Substitutions in an antibody Fv against Pcc1

The target is the transcription factor Pcc1 from Mortierellaceae, possibly a single domain of it.

Target sequence: MAAATTATTTSALSERLTLQIPFPSARLAKIAADVLDVDKDLKPEVSQRLISTQDNILTLDFQTTTLKLLRTVVNSSMEMIQMVVNTMGTFDTEAEA

Starting heavy (HC) and light (LC) chains, each numbered sequentially: VH: EVQLQQSGAELVKPGASVKLSCTASGFTKSYPLIHWVKQRPEQGLEWIGRILSTIGVAKYDPKFQGKATITADTSSNTAYLQLSSLTSEDTAVYYCARGFRMDYWGQGTTLTVSS VL: DIVLTQSQKFMSTSVGDRVSVTCKASQNDDLLIAWYQQKPGQSPKALIYSAFFRFSGVPDRFTGSGSGTDFTLTISNVQSEDLAEYFCQQKTADYTTFGGGTKLEIK

Structure prediction before any mutation:
Amino acid sequence: MAAATTATTTSALSERLTLQIPFPSARLAKIAADVLDVDKDLKPEVSQRLISTQDNILTLDFQTTTLKLLRTVVNSSMEMIQMVVNTMGTFDTEAEA
Amino acid sequence: EVQLQQSGAELVKPGASVKLSCTASGFTKSYPLIHWVKQRPEQGLEWIGRILSTIGVAKYDPKFQGKATITADTSSNTAYLQLSSLTSEDTAVYYCARGFRMDYWGQGTTLTVSS
Amino acid sequence: DIVLTQSQKFMSTSVGDRVSVTCKASQNDDLLIAWYQQKPGQSPKALIYSAFFRFSGVPDRFTGSGSGTDFTLTISNVQSEDLAEYFCQQKTADYTTFGGGTKLEIK
Repeated sequence: MAAATTATTTSALSERLTLQIPFPSARLAKIAADVLDVDKDLKPEVSQRLISTQDNILTLDFQTTTLKLLRTVVNSSMEMIQMVVNTMGTFDTEAEA
Repeated sequence: EVQLQQSGAELVKPGASVKLSCTASGFTKSYPLIHWVKQRPEQGLEWIGRILSTIGVAKYDPKFQGKATITADTSSNTAYLQLSSLTSEDTAVYYCARGFRMDYWGQGTTLTVSS
Repeated sequence: DIVLTQSQKFMSTSVGDRVSVTCKASQNDDLLIAWYQQKPGQSPKALIYSAFFRFSGVPDRFTGSGSGTDFTLTISNVQSEDLAEYFCQQKTADYTTFGGGTKLEIK
């Protein structure tokens, strides 16, 4: 039956956090997602980061094996987001209505 | 198969300008973040700036304000570094690198400024 | 601005040895430290990101460590192909800086 998909595969990635970050527009949320997507984690067995957008909201879902690693990967992604936001802040021509 | 292919070596005179290019291959993806880095013998690596190529906005180290201009052409996946008012201090190898983590670097372009 | 100091410009070692390249930051600012290897005549190659994590394809003998302002790249079981210059790097939202480099010679 379907119950076999559960316990044994999830124990390694037990630490989790979700961030939802609003952007001024859906376009800017997508640009931020694309920037973060270039810098993928290369060790999926200890860390996974899922990137998605819905309208103007960027969602990051983190799963890691330890809390220390969770703090590290979240901090890394927050620095990336801050860099993107800082760069966008000098760009004032995209908000045309 | 990510690659950053840089333009060929340049020999230019003082006072001129030069425009170096860096083309990302693997065309099924855009490369929205490109950095430029300068390396002189015995001087190590100096970050020049970066461009968020999808919106065309660049940020620079203050040391390169007025010297460097970074642009991009998203239709060709190419970033450019223009250097103006060239002096012998601009003689260096120039690298492009992609992404926040700078995990892939181009092969470098040697610029020689000589009279 | 954050200054990264690699206090040893040159280090010499032998195949099979263990060496440590150090990097000291001028401020403790939740730094994302990276390490790069540059072999003679080549472009830099990424080794370590976020102080601890190896990029894909980097041998296990390269390890990153450190916290606060003090960071170390350790090369265990040094191989002849490890002849290179090693740079630390920090990245913040606003800018990136590099250490001055440490040249490793293999006897």

All structures and binding effects here come from computation rather than measurement.

The first candidate combines HC R101V and LC A93M. HC R101 hydrogen-bonds with target D39 and K40 and lies against M80. LC A93 touches target Q82 and M83, and its backbone bonds to E79. Predicted recognition is poorer than in the starting design, which remains the reference. The valine only grazes target D39 and M80, while the methionine meets Q82 and N86. Both positions lose their hydrogen bonds, so either may be responsible.

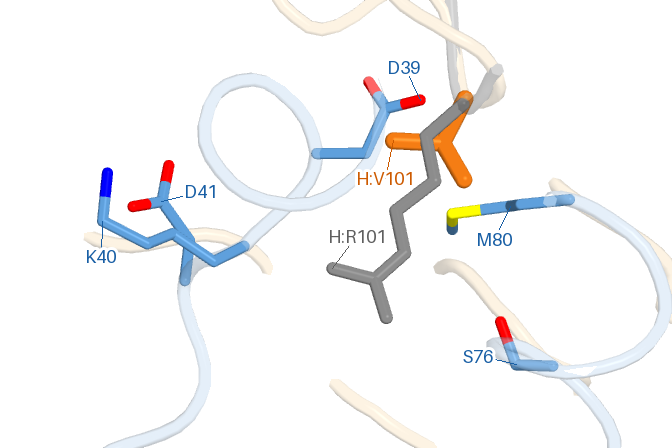
HC R101V near target D39, K40 and M80, with the old side chain gray, the new one orange and the target blue. Throughout, dashed lines are the polar contacts of just the one model drawn; only those that persist from model to model count as bonds in the text.

Next come HC L52W and LC S50A. HC L52, in CDR-H2, rests on target T87, and LC S50 brushes target T72 and S76. The binder is expected to bind far less tightly. The tryptophan adds target I31, V35 and V84, and the alanine still brushes T72, but HC R101 loses its backbone bond to target D39. The bulky ring may shift the binder, though its effect is not isolated.

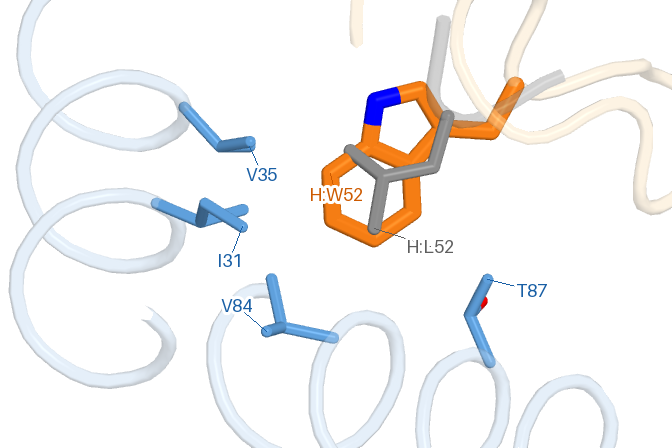
HC L52W with target I31, V35, V84 and T87.

LC R54E and LC S56W alter CDR-L2, where R54 sits near the like charge of target K43 and S56 skims target L42. Predicted binding remains comparable, and the reference stays. The glutamate only grazes target L42, while the tryptophan packs against it. Removing a repulsion and adding a contact bring no net gain, suggesting that this edge matters little.

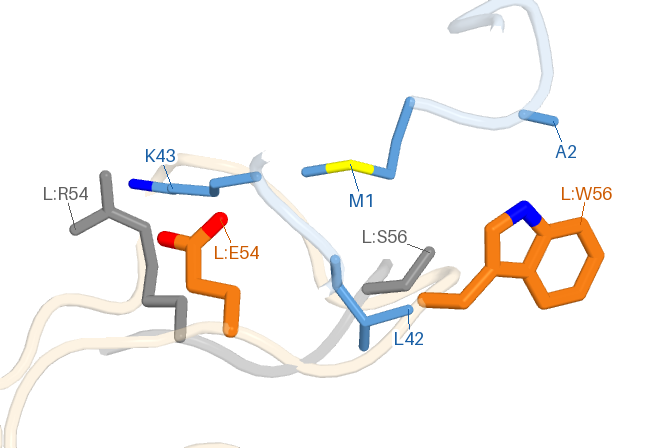
LC R54E and S56W near target L42 and K43.

HC R50M is paired with HC L52Y. HC R50 lies against target M83 and hydrogen-bonds to T87, which HC L52 also touches. The complex is predicted to form much less readily. No reliable binding arrangement emerges, so new contacts cannot be described. Methionine cannot replace arginine's hydrogen bonding and tyrosine may crowd position 52, but both explanations are tentative.

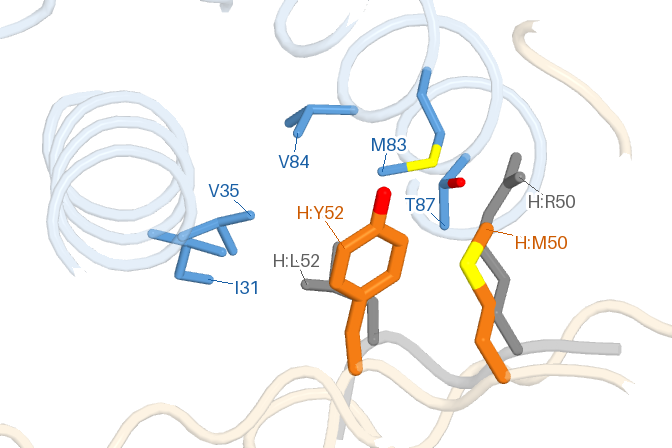
HC R50M and L52Y with target I31, V35, M83, V84 and T87.

LC F52Y adds a hydroxyl to a ring that has no stable target contact. The computed outcome is essentially no change. The tyrosine just reaches target K68, probably too lightly to matter.

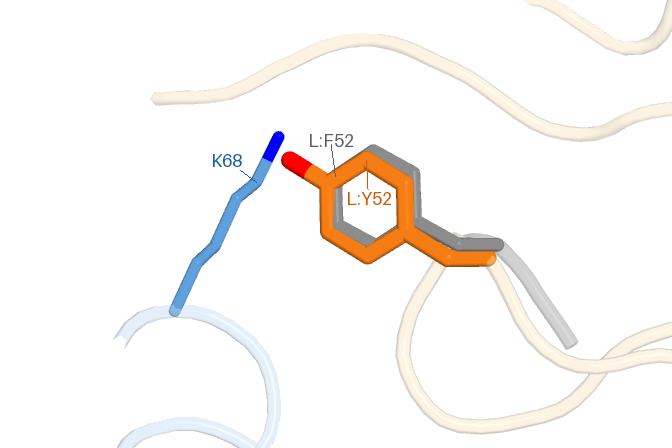
LC F52Y beside target K68.

The next candidate carries HC I55L and LC F53I. HC I55 touches target F91, and LC F53 lies against target L69 and T72. Predicted recognition improves, and this pair enters the reference. The leucine now meets target I31 and M88. The isoleucine touches target L69 and T72 more lightly, while neighboring LC F52 settles against target K68. A better hydrophobic fit is plausible, but neither substitution can be credited alone.

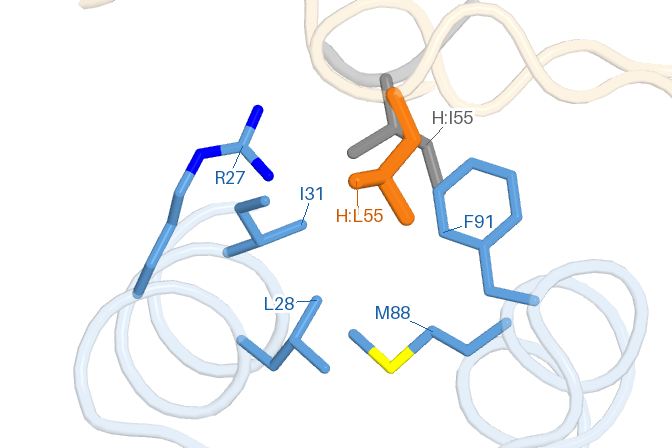
HC I55L among target R27, L28, I31, M88 and F91.

HC L52I moves the branch point of the side chain that rests on target T87. The binder is expected to bind more tightly, and this becomes the reference. The isoleucine keeps target T87 and adds V84. Since tryptophan also reaches V84, the benefit probably comes from a compact shape, branched near the backbone, more than from that contact itself.

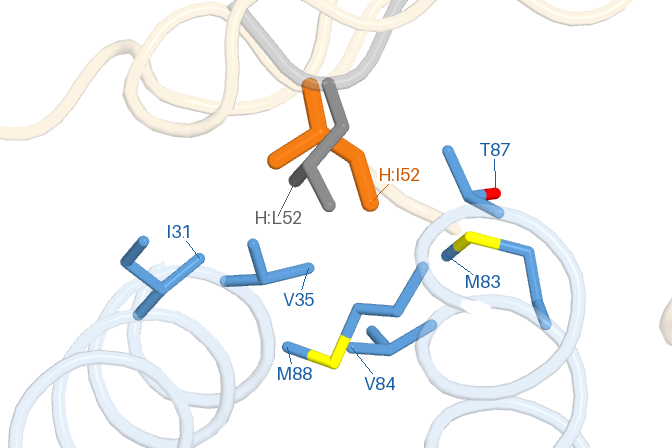
HC L52I with target V35, M83, V84 and T87.

HC F100G removes a CDR-H3 ring that covers target E79, M80 and M83, at a position whose backbone bonds to target D39. Modelled binding remains comparable, and the reference is kept. Glycine gives up the packing but preserves the hydrogen bond, so the ring seems to contribute less than its contacts suggest.

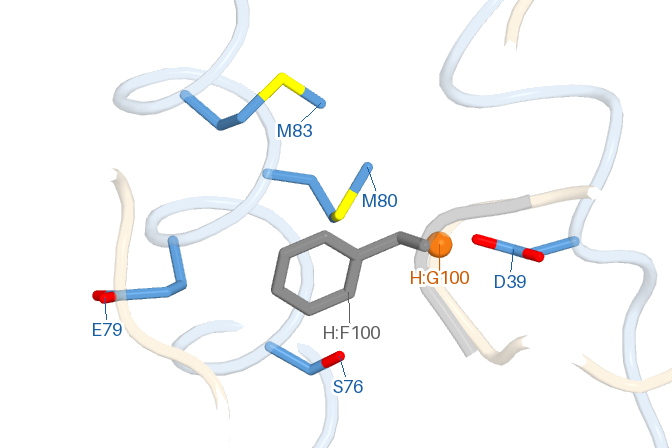
HC F100G near target D39, E79, M80 and M83.

LC L32N is combined with LC F52Y. LC L32 touches target S76 and E79, and in the present reference LC F52 touches target K68, L69 and T72. The complex should form about as readily, by prediction, and neither substitution is retained. The asparagine makes no lasting contact, and LC A93 loses its bond to target E79, while the tyrosine gains a hydrogen bond to target T72. Gains and losses may cancel.

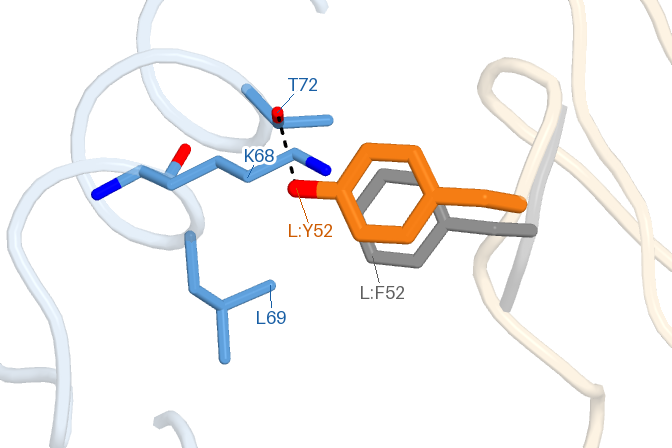
LC F52Y with target K68, L69 and T72.

HC V57I comes with HC R101H. HC V57 lies against target T87 and F91, and HC R101 bonds to target D39 and K40. The predicted outcome is no appreciable change, leaving the reference in place. The isoleucine keeps valine's partners. The histidine loses target K40 but touches M80 and, unlike the earlier valine, retains the backbone bond to D39. That bond may matter more than arginine's charge.

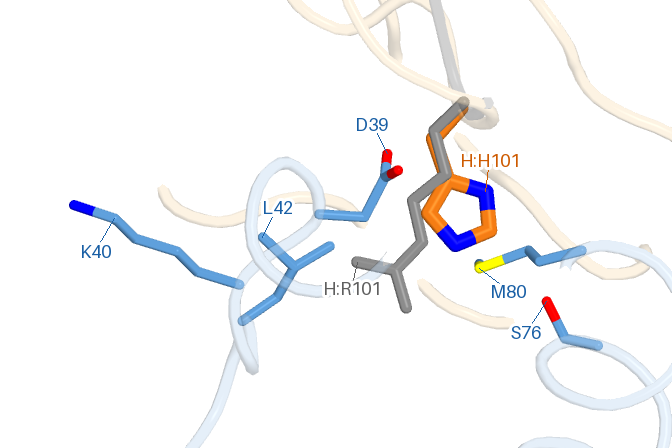
HC R101H near target D39, K40 and M80.

HC V57T and LC Y49K replace the valine on target T87 and F91 and a framework tyrosine on target L42. Predicted recognition is far poorer than in the reference. The threonine trades its packing for a hydrogen bond to the target T87 backbone, and the lysine only skims target K40, D41 and L42. HC R101 gains a salt bridge to target D39, but both it and HC F100 lose their backbone bonds there. Weaker hydrophobic packing at either site may unseat CDR-H3.

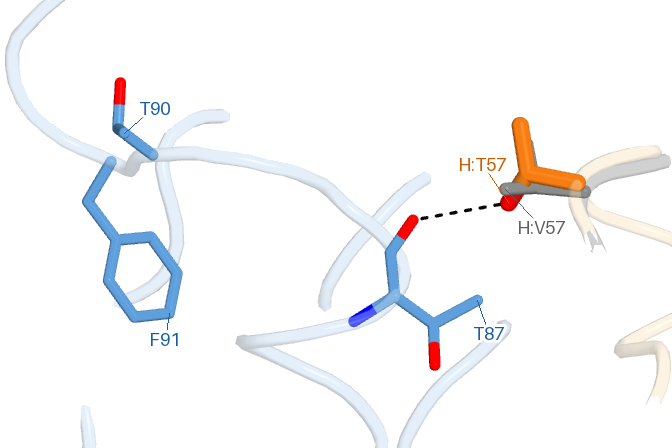
HC V57T with target T87, T90 and F91.

HC S53A removes a hydroxyl from a CDR-H2 residue with no consistent target contact. The binder is expected to bind about as tightly, and the reference stands. Alanine makes no steady contact either, which likely explains the indifference.

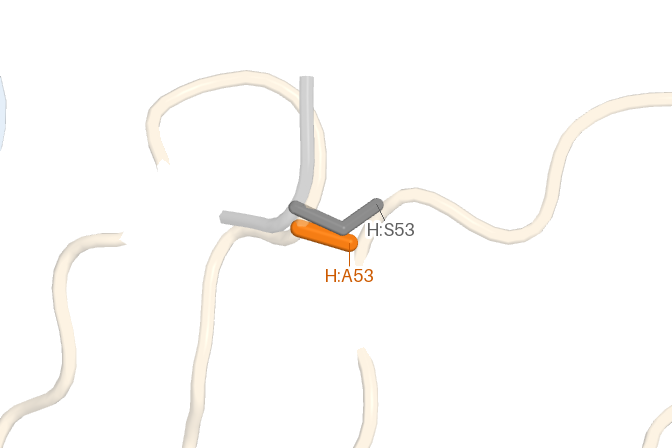
HC S53A, with no target residue close enough to draw.

HC F100E is paired with LC S56L. The phenylalanine covers target E79, M80 and M83, and the serine skims target L42. Predicted binding deteriorates. The glutamate keeps the backbone bond to target D39 and touches M80, while the leucine still only skims L42. Since glycine is tolerated at HC 100, the likelier problem is a negative charge near target D39 and E79, although the pair is not separated.

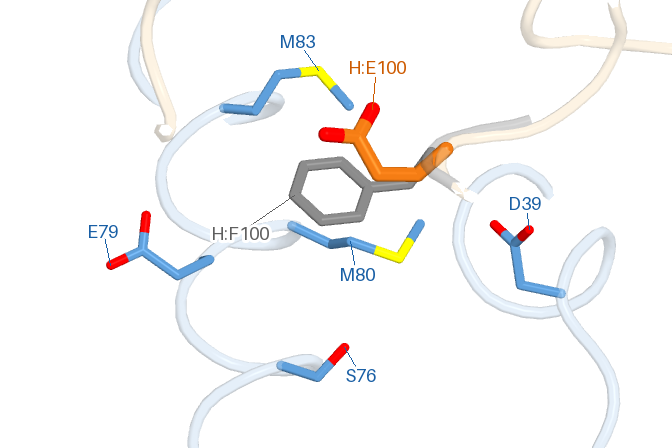
HC F100E near target D39, E79, M80 and M83.

HC I52V and LC F55Y change an isoleucine on target V84 and T87 and a phenylalanine on target L42. The modelled complex forms about as readily, so the reference is unchanged. The tyrosine keeps target L42, and the valine keeps T87 but loses V84. This fits the idea that compact branching at HC 52 matters more than reaching V84.

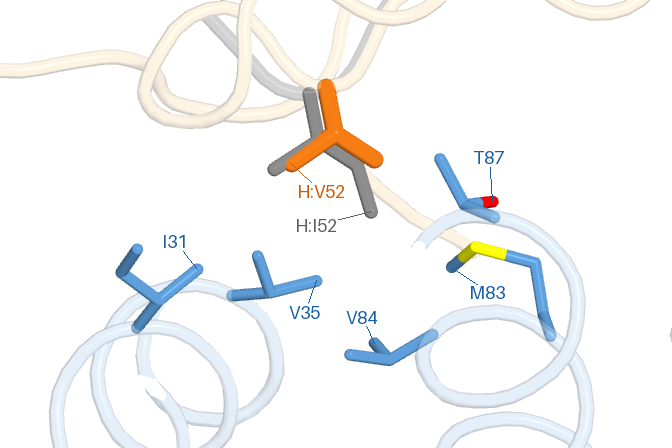
HC I52V with target M83, V84 and T87.

HC R50N and LC Y49R replace the arginine on target M83 and T87 and the tyrosine on target L42. The computed outcome is a loss. The asparagine hardly reaches target M83 and makes no bond to T87. The new arginine keeps target L42 and forms a salt bridge with D41, while LC F55 loses L42. The salt bridge apparently fails to make up for the lost contacts.

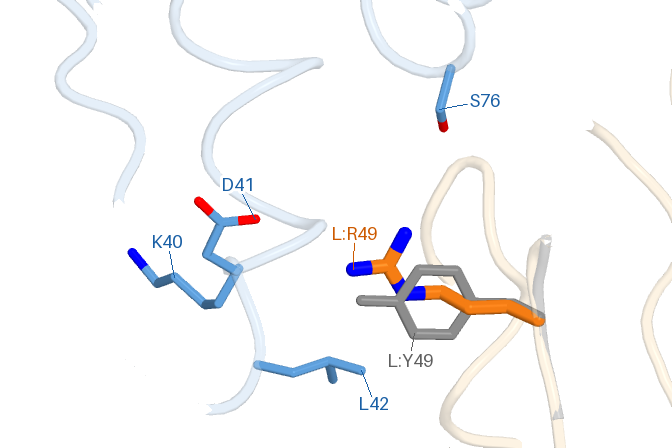
LC Y49R near target K40, D41 and L42.

HC L55G is combined with LC A93P. HC L55 lies against target I31, T87 and M88, while LC A93 touches target Q82 and M83 and bonds to E79. Predicted recognition is poorer than in the reference. Glycine leaves only faint contacts with target R27, I31 and M88. Proline packs against target E79, Q82 and M83 but lacks the backbone NH to donate a hydrogen bond. Either loss could explain the result.

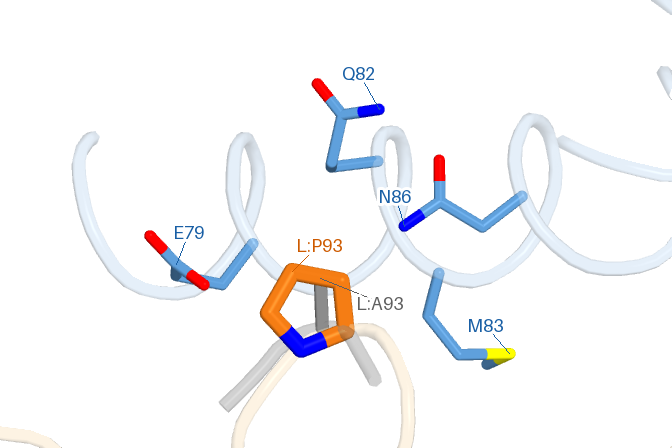
LC A93P with target E79, Q82, M83 and N86.

The best design carries HC L52I, HC I55L and LC F53I. It is predicted to bind far better than the starting design, with moderate confidence in the modelled interface.

Final sequences: VH: EVQLQQSGAELVKPGASVKLSCTASGFTKSYPLIHWVKQRPEQGLEWIGRIISTLGVAKYDPKFQGKATITADTSSNTAYLQLSSLTSEDTAVYYCARGFRMDYWGQGTTLTVSS VL: DIVLTQSQKFMSTSVGDRVSVTCKASQNDDLLIAWYQQKPGQSPKALIYSAFIRFSGVPDRFTGSGSGTDFTLTISNVQSEDLAEYFCQQKTADYTTFGGGTKLEIK

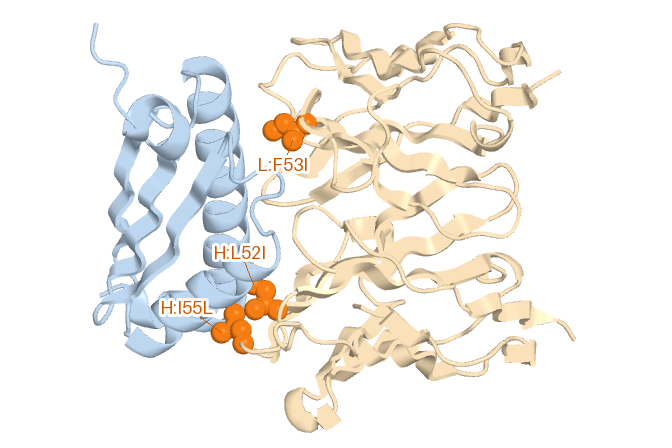
The final complex, with the target pale blue, the binder pale orange and side chains that differ from the start as orange spheres.

The predictions favor aliphatic side chains on the target's helical patch of I31, V84, T87, M88 and F91: isoleucine or valine at HC 52, leucine at HC 55, and valine or isoleucine at HC 57. They also favor keeping HC R50 on target M83 and T87, LC Y49 on target L42, and LC A93 by target E79. The backbone bonds from HC 100 and 101 to target D39 appear worth preserving, with phenylalanine or glycine at 100 and arginine or histidine at 101. CDR-L2 is more tolerant, and the best design has isoleucine at LC 53.

On evidence from paired substitutions, the predictions discourage large aromatics at HC 52, glycine at HC 55, threonine at HC 57, an acid at HC 100, and positive charge at LC 49. Extra contacts or salt bridges do not help when the D39 backbone bonds are lost.